Researcher: What is the target, and where does the binder sit?

Modeller: It is dihydrofolate reductase from an unclassified Streptomyces, an enzyme of folate metabolism. The site combines helices, loops and a few strand residues, mixing aromatic side chains with charged ones. Every structure and binding effect here is a model's prediction, not an experimental finding.

Researcher: The target sequence is: MRKLIYGMNLSLDGYIAAPGDNLDWSIPSDELFQFWSDQLQATDLALYGRKLWQTMSSHWPTADQQPGATSADIEYARRWRDMSKVVFSSTIDKVDWNTRLVTSDAVAEITRLKAEDGGPMHIVGATLAGAAMRAGLIDEYMLATAPVLVGGGTPFFTVLDTWVNLNLVETRTFPGGVLLTRYETSR

The starting design, a 67-residue minibinder, is: EEEAQALVRYLLAFPAIDGSRENQPAYNRALDARGERLGASPEAVALAKRVVSRVVDRVDEMERRLR

In silico complex, binder last:
Amino acid sequence: MRKLIYGMNLSLDGYIAAPGDNLDWSIPSDELFQFWSDQLQATDLALYGRKLWQTMSSHWPTADQQPGATSADIEYARRWRDMSKVVFSSTIDKVDWNTRLVTSDAVAEITRLKAEDGGPMHIVGATLAGAAMRAGLIDEYMLATAPVLVGGGTPFFTVLDTWVNLNLVETRTFPGGVLLTRYETSR
Amino acid sequence: EEEAQALVRYLLAFPAIDGSRENQPAYNRALDARGERLGASPEAVALAKRVVSRVVDRVDEMERRLR
Repeated sequence: MRKLIYGMNLSLDGYIAAPGDNLDWSIPSDELFQFWSDQLQATDLALYGRKLWQTMSSHWPTADQQPGATSADIEYARRWRDMSKVVFSSTIDKVDWNTRLVTSDAVAEITRLKAEDGGPMHIVGATLAGAAMRAGLIDEYMLATAPVLVGGGTPFFTVLDTWVNLNLVETRTFPGGVLLTRYETSR
Repeated sequence: EEEAQALVRYLLAFPAIDGSRENQPAYNRALDARGERLGASPEAVALAKRVVSRVVDRVDEMERRLR
């Protein structure tokens, strides 16, 4: 069995981007970046939709070669290049950076992958994660919550037909009042 | 430079929005806001915007190949 993890930075009221795709609310820190870098290392398989995979692959594989790259950038770039990935798309025909293309139904493939023996999977992006969440596939949530109410935008959580109970398994603070909470799905 | 890379990596570690051209203005506004918050030089913010522009251009190129 593989655990499926969904985690992002979000506002206190549950948004990953404010109205107008506004990202000004977020509170970065070296400690928070290192946390996400460590999550790449801990991830056995990352699951991407097309557009976010294209975005990540347009920056991270060569980020270590850019002027001003620090050890943090070099480490993140290497971890991202080496991490095993699946991208779900019926439209692209070329993938790189240790990536497998899946052109079939994402929920069905994620279900199959969860049944395999292996390490944890991390699902990236609200659209793909929303599909997995509606299908009851998420085993763990990682919420890096900024102390801000943005009043709308792109939600971290999708609309669900039934409640999903969670157990708190970790809390951690980061500079700027950012709170990490890790929850596992109660099954 | 290091300041510019710091501005970029915070946006692209687990991006909330994709790097399509329509989203470039949102990235640029976020870079202005973060530059102000972190006291980054105008040059560092401008360099970070050029990095984002390159990301947008590469995503746009990949989009064209979908035809």

Does the first step, R58K, tend to improve or spoil binding?

Modeller: Neither, in the prediction. The binder's Arg58, in helix 3, packs against target Ser58 and hydrogen-bonds to its backbone. Lysine keeps the charge and packing without the bond, which suggests the bond matters little. The starting design remains the parent sequence.

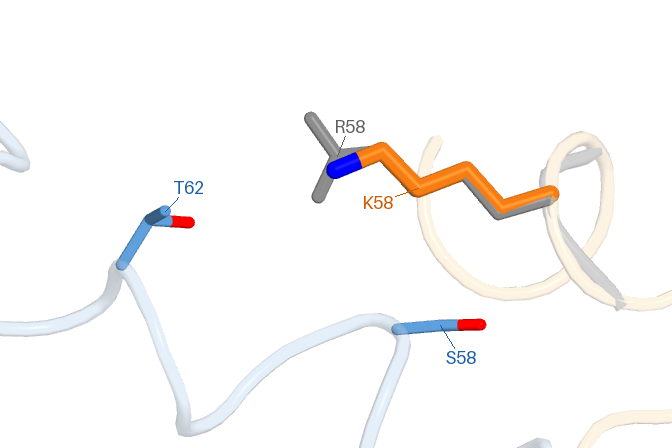
R58K near target Ser58 and Thr62, with the old side chain gray, the new one orange and target residues blue. In every panel, a dashed line is a polar contact in that particular model; some don't hold up in repeat predictions, and the text doesn't count them.

Researcher: Relative to the parent sequence, is R34L+M62N a tighter or looser binder?

Modeller: Predicted looser, so it is dropped. In helix 2, Arg34 gives up a hydrogen bond to target Ser26 for leucine packing on Ile27. In helix 3, Met62 rests against target Gln54, which the shorter asparagine only grazes. The binder's Tyr10 and Leu12 also lose some packing. Either mutation could be responsible.

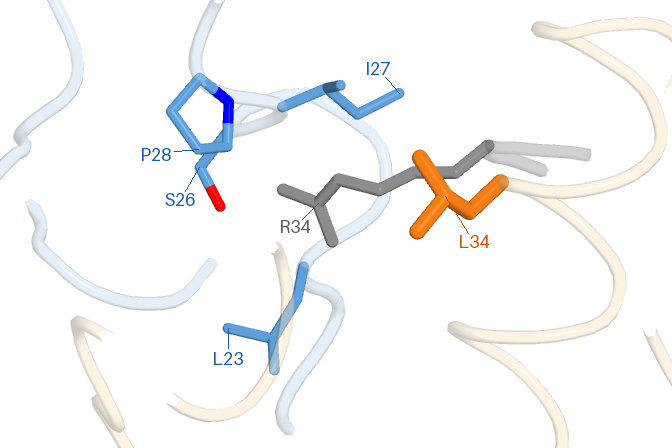
R34L with target Leu23, Ser26, Ile27 and Pro28.

Researcher: What is your verdict on E1D: a help, a hindrance or neither?

Modeller: A predicted help, and it joins the parent sequence. Glu1, at the binder's N-terminus, only brushes target Pro67 and Gly68, whereas Asp1 makes a backbone-to-backbone hydrogen bond with Pro67. The charge is unchanged, so the shorter side chain may let the terminus settle against this loop.

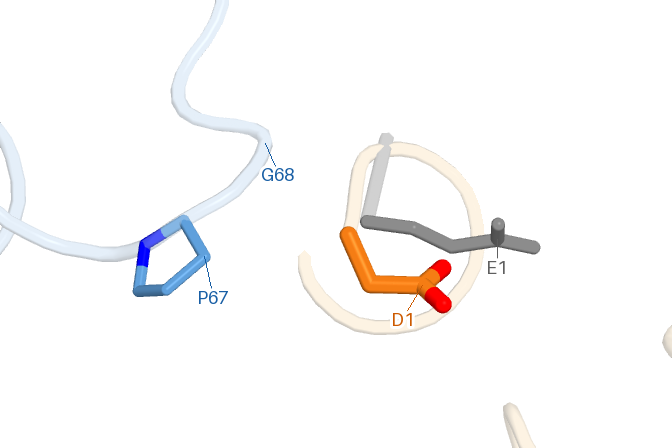
E1D beside target Pro67 and Gly68.

Researcher: Does binding survive R9V+Y10L intact?

Modeller: No, predicted binding weakens greatly, and the pair is discarded. Both positions are in helix 1. Valine keeps Arg9's packing on target Phe33 and Trp60, but cannot replace its salt bridge to Asp73 or hydrogen bond to Thr70. Tyr10 hydrogen-bonds to target Asn9 and packs there and on Pro28 and Leu32, while leucine scarcely reaches Ile27 and Pro28. Reach and polar groups both seem to count, though the blame cannot be divided.

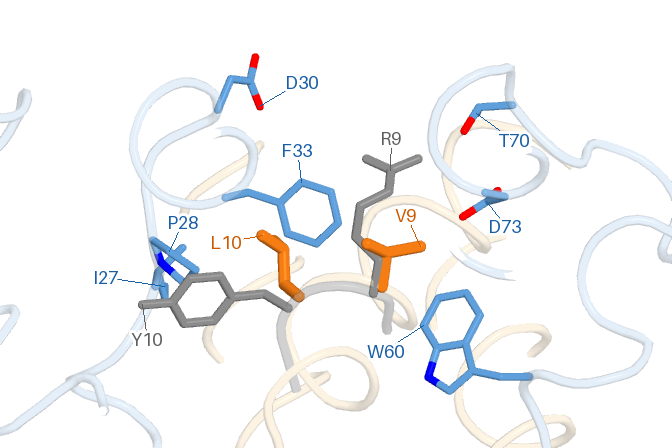
R9V+Y10L among target Pro28, Phe33, Trp60, Thr70 and Asp73.

Researcher: Judge A16P+D18E: does binding drop?

Modeller: Yes, it drops in the model, and the parent sequence stands. Both lie in the loop after helix 1. Proline keeps Ala16's contact with target Ile16 and adds Leu23, while glutamate lies against target Lys51 as Asp18 does. These contacts do not explain the decline; a stiffer backbone or a longer acid may suit the loop poorly.

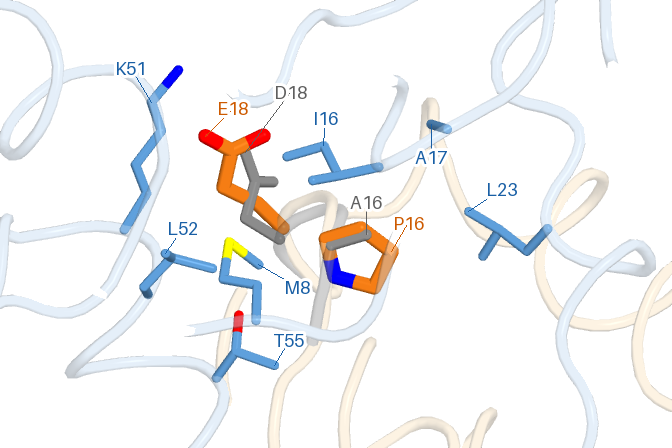
A16P+D18E near target Ile16, Leu23 and Lys51.

Researcher: Would Y10K+D18H disrupt binding?

Modeller: Yes, severe disruption is predicted, so neither is kept. Lys10 trades tyrosine's contacts for a salt bridge with target Asp30 and a hydrogen bond to the Pro28 backbone. His18 stays on target Lys51, adding Leu52 packing and backbone hydrogen bonds to Asp21 and Thr55. However, the binder's Leu12 and Phe14 lose packing on Trp60 and His122, respectively. The new polar contacts may not repay the loss of the aromatic ring, or of Asp18's negative charge beside a lysine.

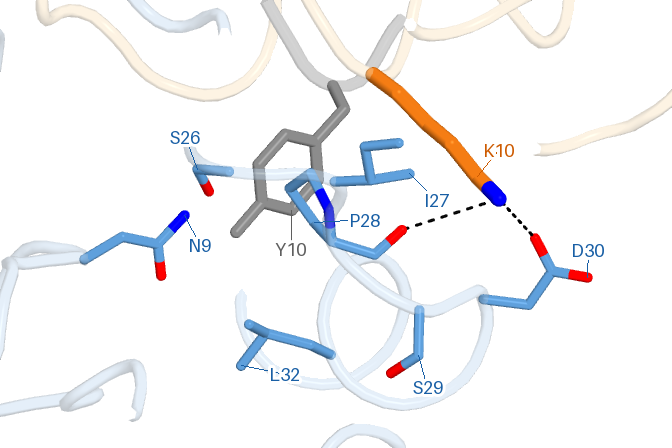
Y10K with target Asn9, Pro28, Asp30 and Leu32.

Researcher: Does G19A tend to improve or spoil binding?

Modeller: It improves predicted binding and is carried forward. Gly19, in the binder's loop, makes a backbone hydrogen bond to target Thr55. Alanine preserves it and also packs against that threonine, so the methyl probably fills a small gap and may steady the loop. Elsewhere, the binder's Arg67 gains a backbone bond to Thr91, while Arg29 loses its bond to Gly20.

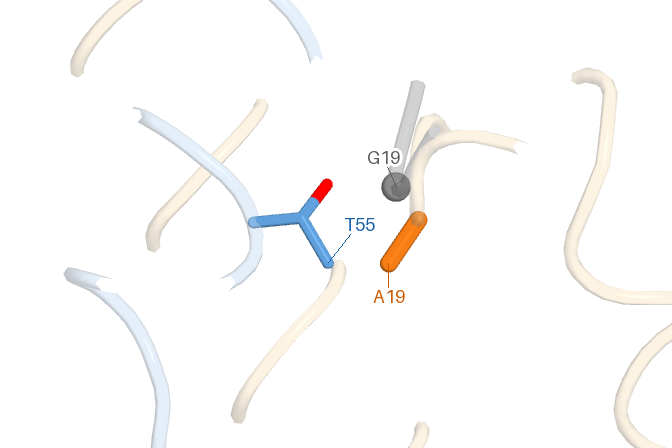
G19A beside target Thr55.

Researcher: Is E63D tighter or looser than the new parent sequence?

Modeller: Much looser, by prediction, so Glu63 stays. Either acid at this helix 3 position forms a salt bridge with target Arg50, so the local contact does not explain the size of the loss. Reaching Arg50 with a shorter side chain may shift the binder, since its Arg9 comes off Trp60, Arg34 loses its bond to Ser26, and Arg67 loses its bond to Thr91.

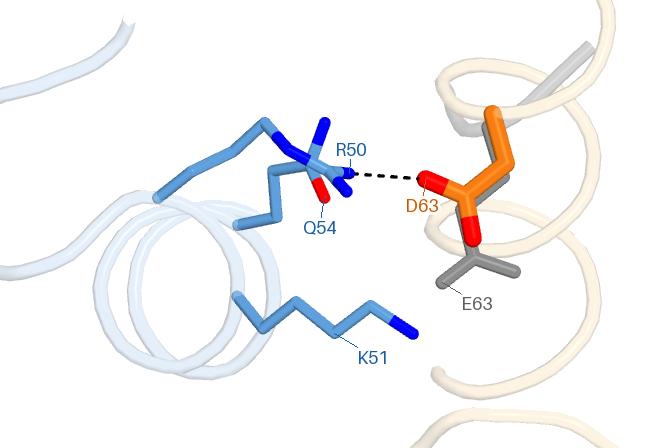
E63D near target Arg50, Lys51 and Gln54.

Researcher: And your verdict on A6R+V51R?

Modeller: A help, the model says, and both enter the parent sequence. Ala6 in helix 1 has no lasting target contact, whereas arginine forms a salt bridge with target Asp30. Val51 in helix 3 hardly meets target His59, whereas arginine packs on Pro67 and hydrogen-bonds to its backbone. Long side chains appear to span gaps at the interface edge, but neither mutation can be credited alone.

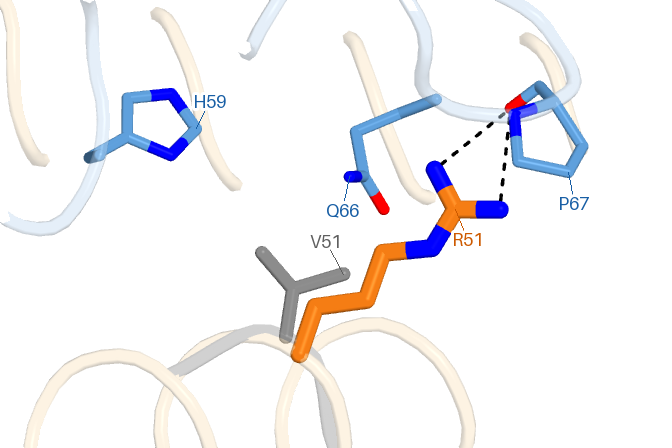
V51R with target His59, Gln66 and Pro67.

Researcher: Does binding come through F14R+I17V intact?

Modeller: Yes, it is predicted to be about the same, so the parent sequence is unchanged. In the binder's loop, Phe14 packs on target Trp36 and His122. Arginine keeps Trp36, adds Met8, and hydrogen-bonds to His122 and the Gly7 backbone, perhaps offsetting the cost of burying a charge. Valine retains Ile17's contacts with target Asp21 and Leu23.

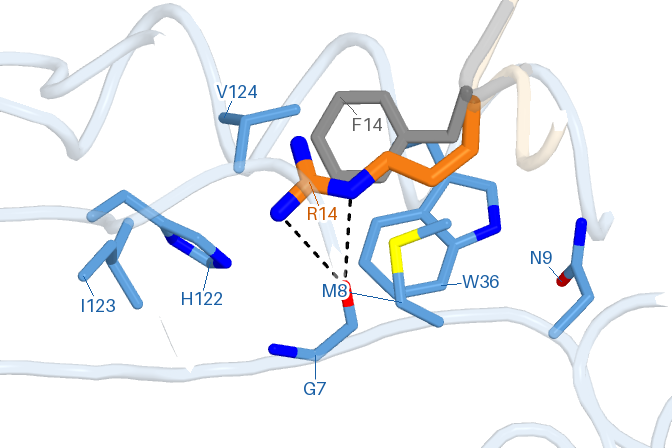
F14R among target Gly7, Met8, Trp36 and His122.

Researcher: Judge V59H: does binding fall?

Modeller: No, computed binding holds steady, and valine is retained. Val59 in helix 3 only skims target Gln54, Thr55 and Ser58. Histidine packs on the first two and makes hydrogen bonds involving Lys51, Thr55 and Ser58. Those bonds may merely replace ones to water.

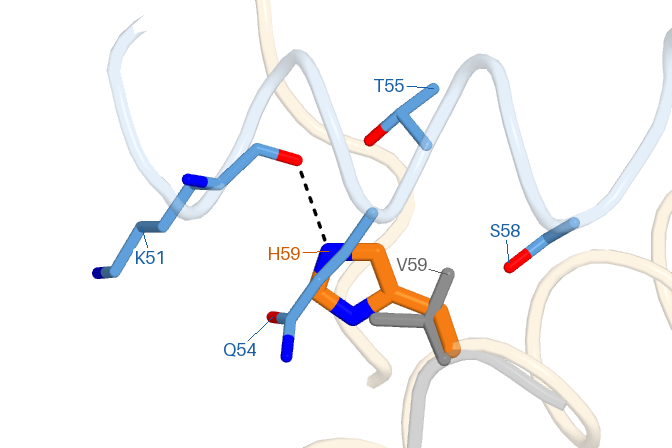
V59H with target Lys51, Gln54, Thr55 and Ser58.

Researcher: Would D1E+D18E disrupt binding?

Modeller: Yes, predicted binding suffers, and both aspartates stay. Each longer acid keeps its partner, target Pro67 for position 1 and Lys51 for position 18, although the binder's Leu12 loses packing on Trp60. The local contacts offer no explanation. Because D1E reverses an earlier gain, D18E cannot be singled out.

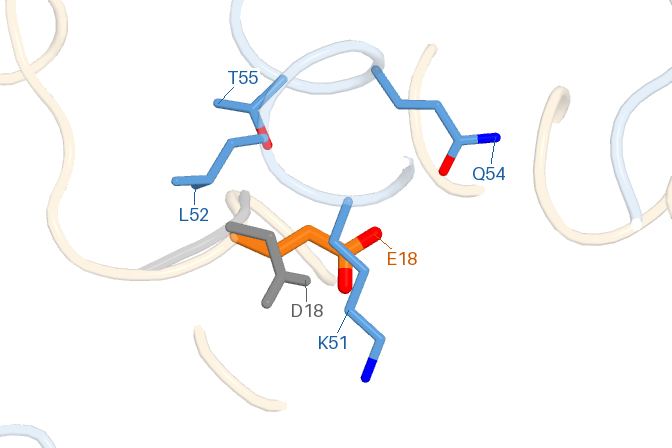
D18E near target Lys51, Leu52, Gln54 and Thr55.

Researcher: Does R54N improve or spoil binding?

Modeller: It seems to do neither in the model, and is not adopted. Arg54 in helix 3 hydrogen-bonds to target Gln66, while asparagine makes no consistent target contact. As at binder position 58, an arginine's hydrogen bond looks dispensable.

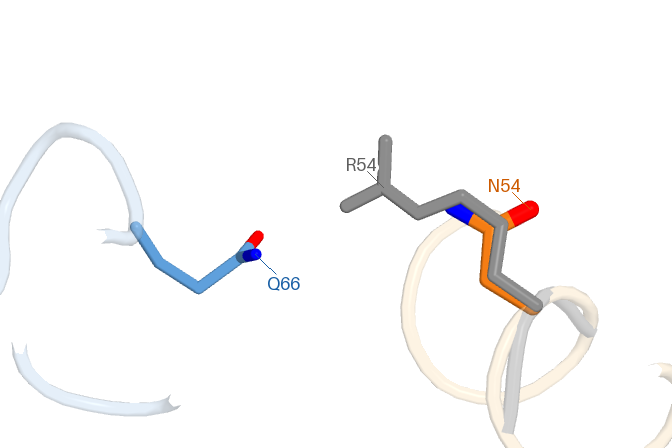
R54N beside target Gln66.

Researcher: Is the A13L variant tighter or looser?

Modeller: Looser, as predicted, so alanine stays. Ala13, just past helix 1, sits against target Phe33 and Tyr76, with a backbone hydrogen bond to Tyr76. Leucine adds packing on Trp36 but loses that bond, and the binder's Arg9, Tyr10 and Leu12 each give up a contact. The extra bulk probably pushes this segment out of place.

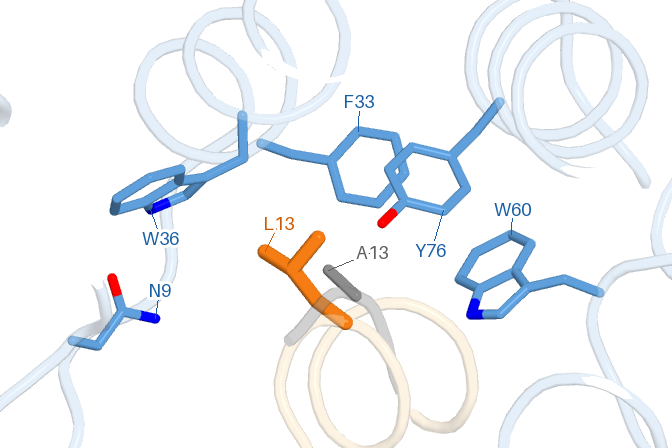
A13L among target Phe33, Trp36, Trp60 and Tyr76.

Researcher: Is A16Q a help, a hindrance or neither?

Modeller: Neither, really, in the prediction, so it is left out. Ala16 in the loop touches only target Ile16. Glutamine also packs on Met8, Asn9 and Leu23, and hydrogen-bonds to Asn9, Ser26 and the Ile16 backbone. Meanwhile, the binder's Arg9 loses a salt bridge to Asp30 and Ile17 comes off Asp21, so gains and losses may cancel.

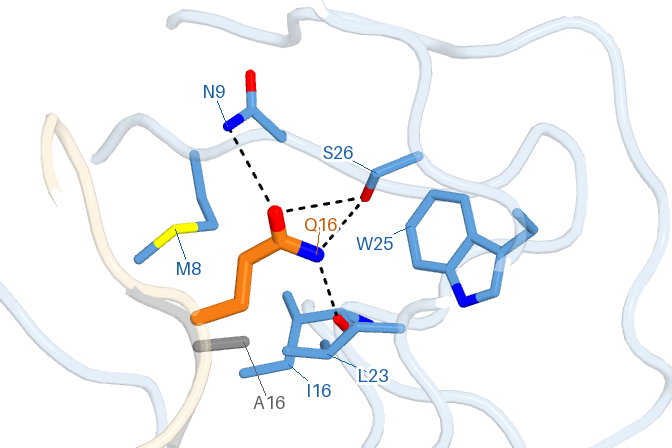
A16Q with target Met8, Asn9, Ile16, Leu23 and Ser26.

Researcher: Which design is best overall?

Modeller: The one carrying E1D+A6R+G19A+V51R. It is predicted to bind far better than the start, with a confidently modelled interface. Its sequence is: DEEAQRLVRYLLAFPAIDASRENQPAYNRALDARGERLGASPEAVALAKRRVSRVVDRVDEMERRLR

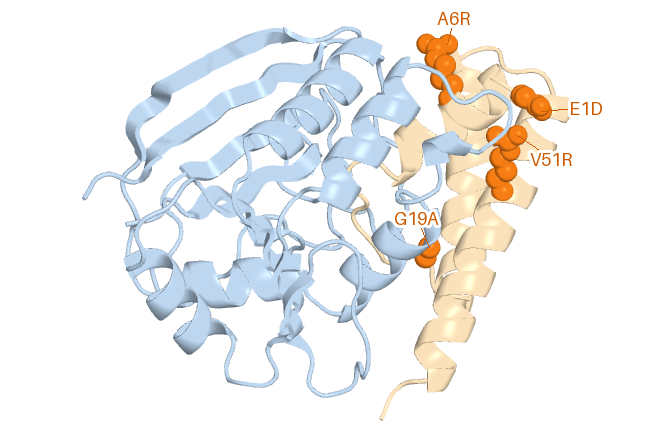
The whole final complex, with the target pale blue, the binder pale orange and side chains that differ from the start as orange spheres.

Researcher: What does this target want from a binder?

Modeller: The predictions favor helix 1 and its following loop seated against the target's aromatic residues. That means a long, positive Arg9 reaching target Asp30 and Asp73, an aromatic Tyr10 near Pro28 and Phe33, and a hydrophobic Leu12 on Trp60, although Arg9 and Tyr10 are only changed alongside other mutations. They favor small alanines at binder positions 13 and 19, against target Tyr76 and Thr55. Acid length matters too, with short Asp1 by target Pro67 and long Glu63 at Arg50. Arginines at binder positions 6 and 51 are favored as a pair.

Binder positions 14, 16, 17, 54, 58 and 59 tolerate some change, but extra hydrogen bonds there bring no predicted gain. The predictions argue against bulk at position 13, a shorter acid at 63, and combinations that replace Tyr10 or Asp18 or loosen Leu12's packing on target Trp60.